Client: My target is a lipoprotein from Saccharopolyspora: MANFDPCTALSAEQLQAQGVEAPGAPVDQGVGEVGCDFDSEDLVLTLLKADGRDLSYWEGRRNNFDKFENNQVASRRGISGVAAGGMGQGVCRQIVEAGGGSVIAQVTYSSDQIQGNDPCAKALEIAQQIEPKLPK

My starting nanobody is: QVQLVESGGGLVQAGGSLRLSCAASRSKFVILNMGWYRQAPGKQRELVADINYDGNTRYADSVKGRFTIARDNAKNTAYLQMNSLKPEDTAVYYCNAIDSLRPTEGLWGQGTQVTVSS

Predicted complex (target, then binder):
């Protein structure tokens, strides 16, 4: 995953269509997840890479999630997950297997935008857009 | 970014009460969890109590029945009511908050000294 850059994975047009602004701000979440925040008034899109953390890593951490559902992003295995305490609170992450590790698309709505918005569906849609750029 | 504003510490005699508060300001995101940890001199930081957005609570065994945690979700503020205080409750109390943007890491307050004299 050395050549995958979460900050450049989506074009400005793709980011705008998802309701967020370019350029992103780099972030390090301090737990082996690094990437980029793309901000707006209504939501933040956080794209992360986690080198060496494949889906078995995430399976071993099921207890950290209120929602943990296996799915697919194109031909890749994935997980739609909501961290413990986050169910119904406008946050969801789509995890995608890539390059011996994983990539994460996280959607976080502001508190006044939770009603009527599905963060898991949006995270899946965004992961589908980044999938062509992911290492095999 | 989220900022934590802590208040309510001080010096109190054994058997007395204090109320700590912690406000998570400038957050447009849900605060999923709020709570307090404490650290006495020469000891490890330990969980005292926390409360999630839905109101579910956890307490350390050493404070059950004496301390009560509550939160006001409209103000993003948590309160720790500490009753029947004992000298062993003397510590620096640190507010901790986890928001929905960073659900895998917490934010820490500057700490509030609580001193219980015998």

Where do they meet?

Consultant: The structures and binding changes here are all computed predictions, not measurements. Numbering runs sequentially along each chain, without an antibody scheme.

The site spans target strands and adjoining loops. In the binder's CDR1, K28 pairs with target D39, while F29 lies against target V44 and T108 through S110. Binder V30, L32 and CDR2's Y53 meet target Q89. In CDR3, L101 rests on the target's strands and R102 pairs with target D37. This design is our initial baseline, the best so far, against which a step is judged.

Client: Should I expect L101K/R102K to leave binding intact, or change it?

Consultant: The prediction is a change, much for the worse. Binder K101 gains a salt bridge to target D37 but loses leucine's contact with target T108. Binder K102 gives up arginine's bridge to that same aspartate. Moving the charge pair apparently cannot replace the original arrangement.

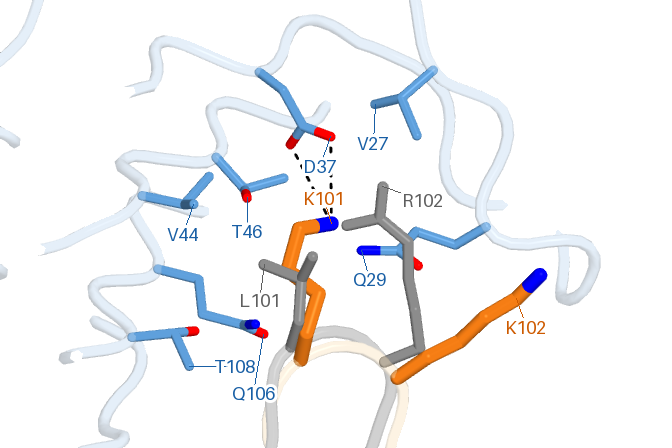
L101K/R102K near target Q29, D37, V44 and T108, with old side chains gray, new ones orange and target residues blue. Only one of the repeated predictions is pictured each time, with dashes for its possible hydrogen bonds; some don't hold up in repeat predictions, and the text doesn't count them.

Client: Is K28R/T104E worth synthesizing for tighter binding?

Consultant: No, it is predicted to bind worse. The nanobody docks differently, with its residue 28 leaving target D39 and S111 for target D37. In CDR3, where threonine only grazed the target, E104 pairs with target R61. These new salt bridges seem not to compensate for the shift.

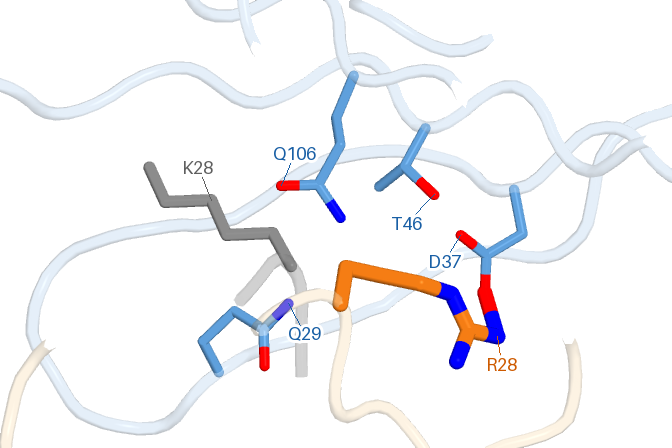
K28R near target Q29, D37, T46 and Q106, with the old binder overlaid on the new pose.

Client: Might S100V/T104I bind more poorly?

Consultant: Yes, far poorer binding is expected. In CDR3, valine keeps serine's contact with target V91 and adds target Q89 and T108, while I104 finds no stable partner. The contacts alone do not explain so large a drop.

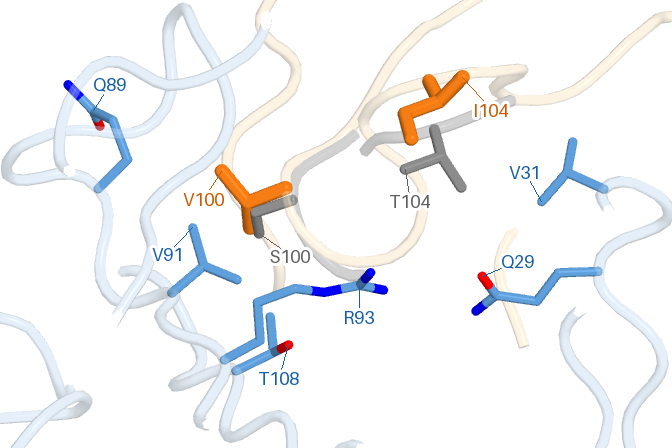
S100V/T104I near target Q89, V91, R93 and T108.

Client: Give a verdict on L101N/E105N: tighter, looser or the same?

Consultant: Looser, as modelled. Binder N101 hydrogen-bonds to target T108 but loses leucine's packing against target V44. Farther along CDR3, N105 trades packing against target Q29 for a bond to its backbone. The lost nonpolar contact may outweigh these bonds, since polar groups must shed water to form them.

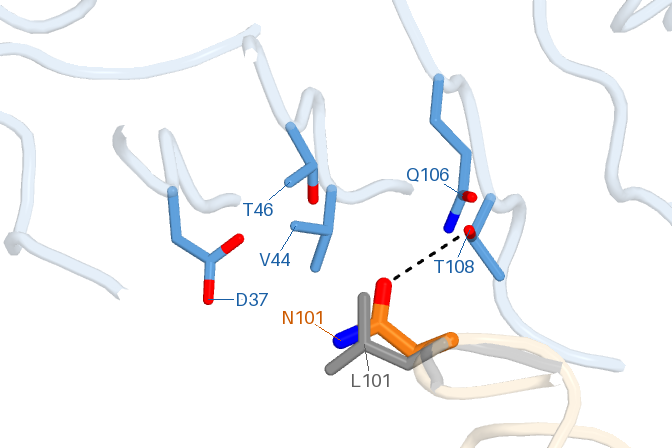
L101N near target V44, Q106 and T108.

Client: Would R102Y/E105W preserve binding or alter it?

Consultant: It is predicted to weaken it greatly. Binder Y102 still reaches target D37, but a neutral hydrogen bond and packing replace the salt bridge. Binder W105 loses glutamate's contact with target Q29 and settles nowhere else on the target. The rings seem to return too little for what they displace.

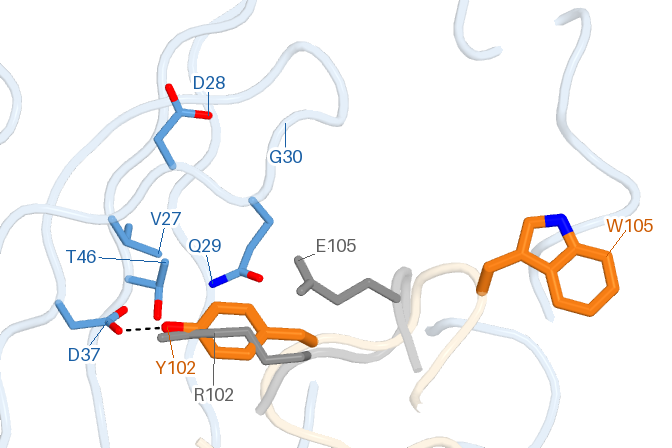
R102Y/E105W near target V27, Q29 and D37.

Client: Is F29G/P103R worth making for higher affinity?

Consultant: No, computed binding is far worse. No reliable bound arrangement emerges, so the new contacts are unknown. Glycine removes the CDR1 ring lying across target V44 and T108 through S110, while arginine replaces a rigid CDR3 proline against target A83. Either could cost packing and loosen its loop.

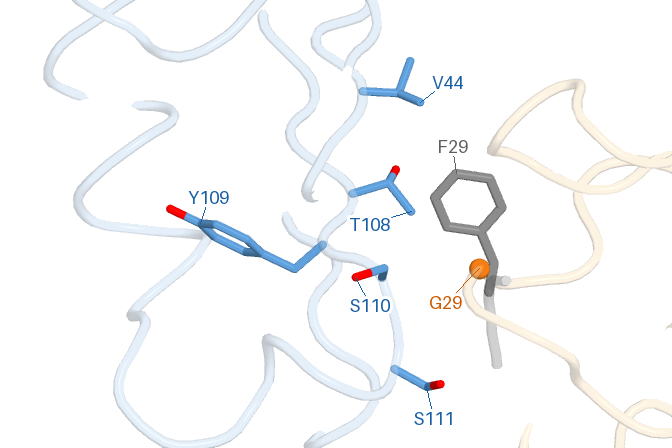
F29G near target V44, T108, Y109 and S110.

Client: Could K28Y/L101K weaken binding?

Consultant: Yes, severely, by the prediction, and the nanobody's placement is uncertain. Tyrosine cannot make lysine's salt bridge to target D39, and binder K101 puts a charge where leucine met target V44 and T108. Either replacement might be responsible.

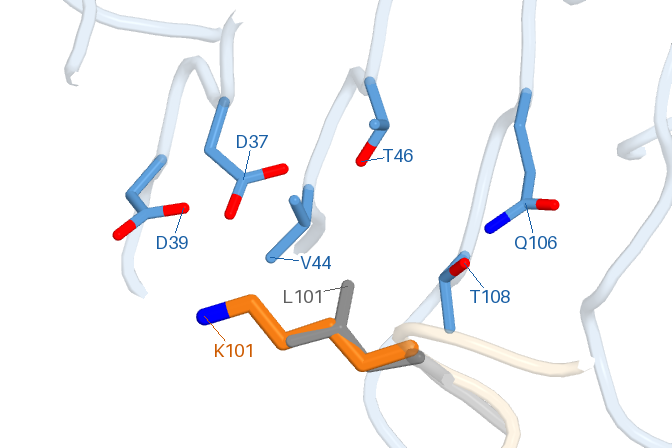
L101K near target D37, V44 and T108.

Client: Tighter, looser or the same for L101R/R102Y?

Consultant: Much looser is the expectation, with no dependable docking to inspect. Arginine moves one position along CDR3, removing both the leucine against target V44 and the charge facing target D37. A positive charge somewhere nearby appears insufficient.

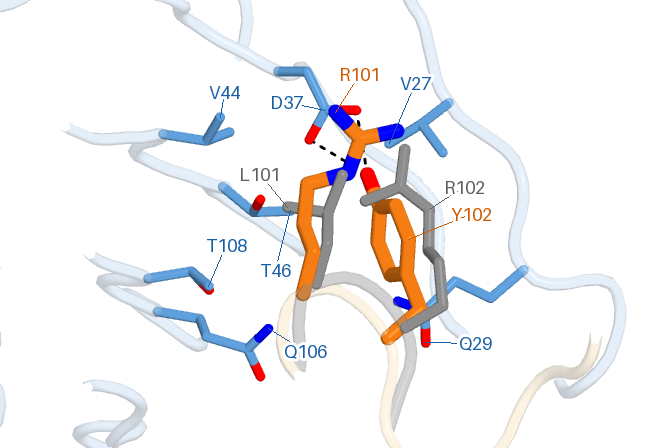
L101R/R102Y near target D37, V44 and T108.

Client: Does S100H/R102A leave binding as it is?

Consultant: No, modelled binding falls sharply, and the complex is poorly defined. Alanine cannot pair with target D37 as arginine does, and histidine may crowd the spot where serine meets target V91. This step cannot separate those effects.

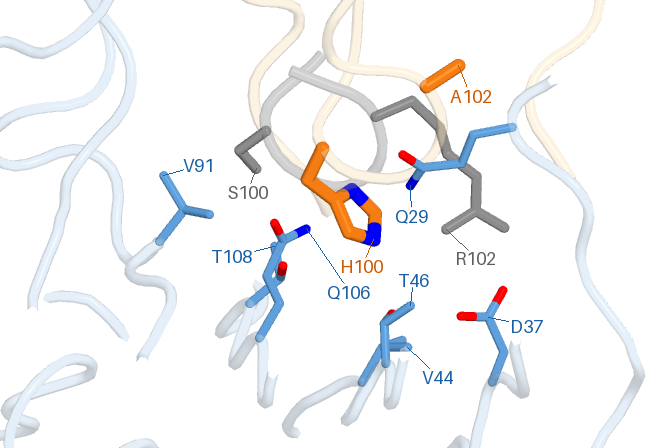
S100H/R102A near target D37, V91 and T108.

Client: Would Y53H/L101W repay synthesis if I want a tighter binder?

Consultant: No, it is expected to bind far worse, and it has no convincing placement. Histidine shrinks the CDR2 ring that meets target Q89. Tryptophan keeps binder position 101 hydrophobic, but may be too large for leucine's place by target V44 and T108.

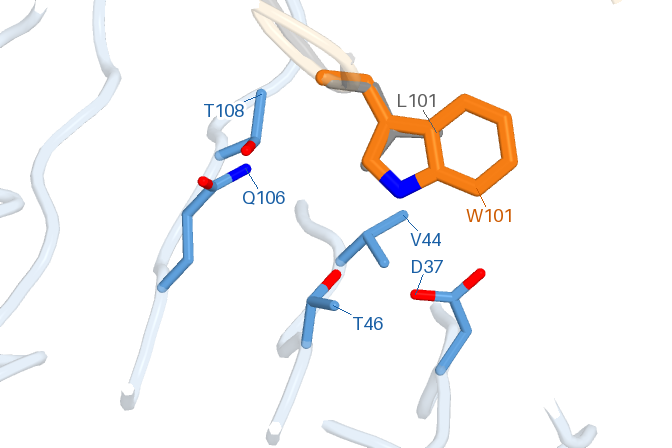
L101W near target V44, T46, Q106 and T108.

Client: Might K28R/E105Q be a poorer binder?

Consultant: No, it is predicted to bind better, and it becomes the baseline. Binder R28 keeps lysine's links to target D39, S40 and S111, and now hydrogen-bonds to target S110. Binder Q105 still lies against target Q29 and adds a bond to its backbone, while binder P103 gains contact with target Q106.

Arginine's broad, charged tip and glutamine's amide offer extra hydrogen-bond donors, which may help. Neither earns sole credit, and K28R fares worse when partnered with T104E.

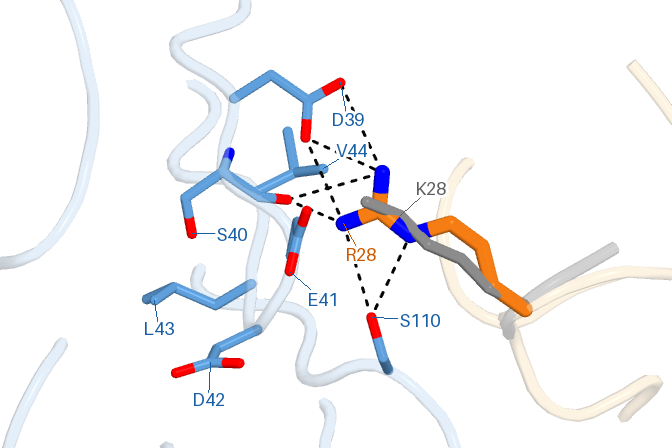
K28R near target D39, S40 and S110.

Client: What is the verdict on L32I/L101S?

Consultant: Looser than the new baseline, as computed. In CDR1, I32 retains leucine's contacts with target G85, G86 and Q89. Binder S101 keeps its backbone bond to target Q106 but no longer reaches target V44. That loss, shared with L101N, is the likelier cause.

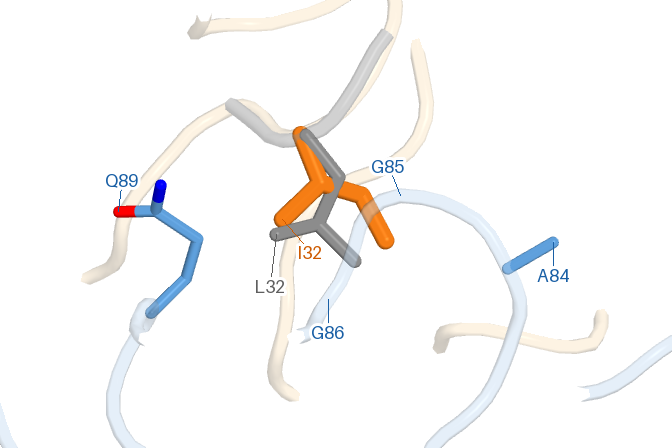
L32I near target G85, G86 and Q89.

Client: Should I expect R28H/Q105T to change binding?

Consultant: Yes, the predicted change is for the worse. Binder H28 keeps the backbone bonds to target S111 but loses arginine's links to target D39, S40 and S110, plausibly because histidine is shorter and mostly neutral. Binder T105 touches target V31 instead of target Q29.

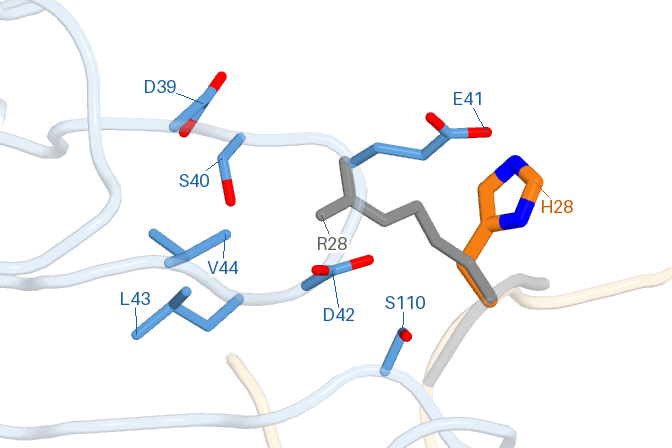
R28H near target D39, S40 and S110.

Client: Is L101I/R102N worth ordering for tighter binding?

Consultant: No, it is predicted to bind far worse, and where it would sit is unclear. Asparagine lacks the charge for arginine's salt bridge to target D37. Isoleucine matches leucine in size but branches closer to the backbone, so it may fit less well against target V44.

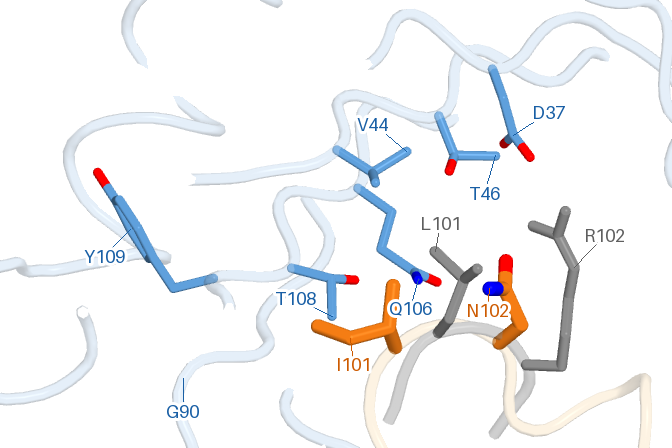
L101I/R102N near target D37, V44 and T108, with the variant overlaid on the baseline's pose.

Client: Might R28K/F29Y hold the target less well?

Consultant: Yes, weaker binding is expected. Binder K28 lacks the salt bridge to target D39 here, although lysine makes it in the starting design. Binder Y29 holds target V44 and T108 but loses target Y109 and S110. Its added hydroxyl may nudge CDR1 out of position.

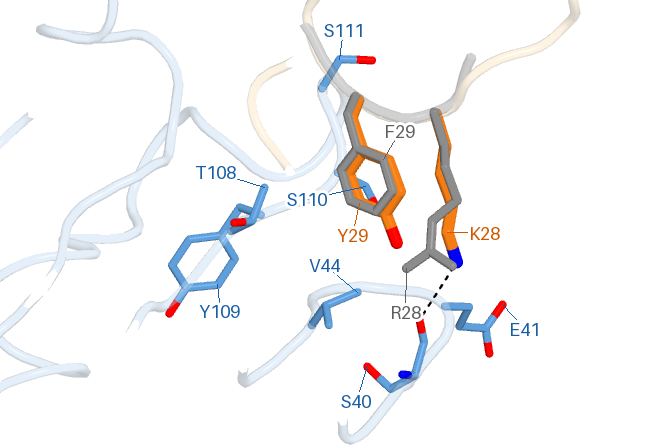
R28K/F29Y near target S40, V44, T108, Y109 and S110.

Client: Is S100A/T104F tighter, looser or the same?

Consultant: Tighter, as modelled, and both replacements join the baseline. Binder F104 gives up threonine's hydrogen bond to target Q29 and lays its ring against target N64, F65, A83 and R93. Binder A100 stays against target V91, though the backbone bond serine makes to target T108 is gone. Elsewhere, binder D54 gains a hydrogen bond to target Q89, and binder V30 leaves target S111.

The flat ring plausibly supplies the gain by covering a partly nonpolar patch that I104 fails to engage, but alanine's share cannot be separated out.

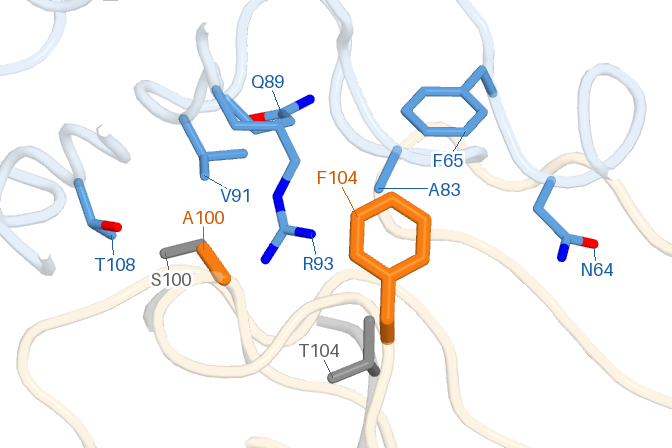
S100A/T104F near target N64, F65, A83, V91 and R93.

Client: Would V30Q/A100F leave binding intact?

Consultant: No, it is computed to be much weaker. Binder Q30 trades valine's contact with target Q89 for a hydrogen bond to target S111. Binder F100 keeps target V91 and spreads onto target G85, G86 and Q89, but binder L32 loses the latter two, and binder R28 loses a bond to the backbone of target E41. The ring seems to displace a neighbor from surface the nanobody already covers.

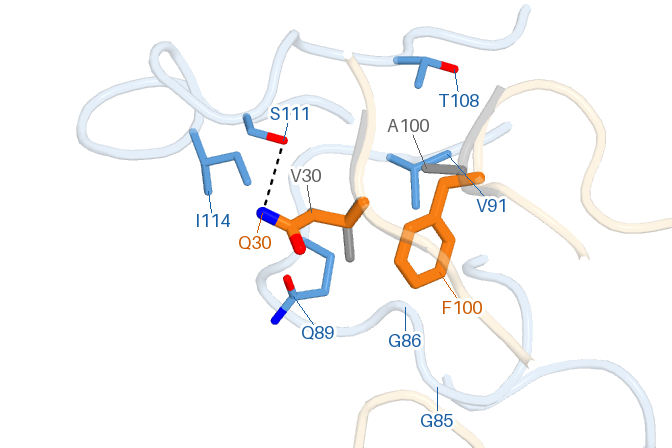
V30Q/A100F near target G85, G86, Q89, V91 and S111.

Client: Is N52T/D54G worth synthesizing to gain affinity?

Consultant: Probably not; predicted binding is about the same, so the baseline stands. In CDR2, T52 just brushes target G85, where asparagine has no lasting contact, and G54 drops aspartate's hydrogen bond to target Q89. That bond may be worth little, or the replacements may offset each other.

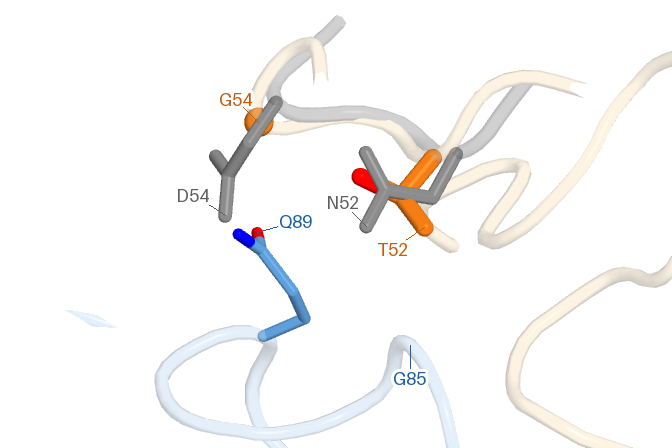
N52T/D54G near target G85 and Q89.

Client: Which design comes out best overall?

Consultant: The one carrying K28R/S100A/T104F/E105Q, which is predicted to bind far better than the start and has a confidently modelled interface. Its sequence is: QVQLVESGGGLVQAGGSLRLSCAASRSRFVILNMGWYRQAPGKQRELVADINYDGNTRYADSVKGRFTIARDNAKNTAYLQMNSLKPEDTAVYYCNAIDALRPFQGLWGQGTQVTVSS

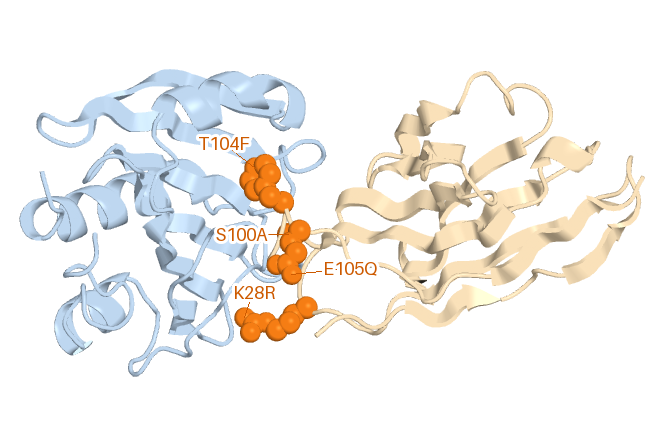
The final complex, with the target pale blue, the binder pale orange and the K28R/S100A/T104F/E105Q side chains as orange spheres.

Client: What does this target want from a binder?

Consultant: The predictions favor positive charges placed precisely around a nonpolar center. Binder R28 pairs with target D39 and binder R102 with target D37, while binder F29 and L101 cover target V44. Backbone bonds from binder positions 28 and 101 hold target S111 and Q106, respectively. Every step replacing binder F29, L101 or R102 fares worse, though always with a second replacement present.

They also favor a small side chain at binder position 100 against target V91, phenylalanine at 104 against the patch around target F65, and retaining binder V30, L32 and Y53 around target Q89. Binder Q105 is kept, though it has no steady contact in the final complex, and positions 52 and 54 look tolerant.

The predictions argue against bulk at binder position 100, polar or oversized side chains at 101, and neutral ones at 28 or 102. Added contacts seem to help most when they reach fresh surface and leave those anchors in place.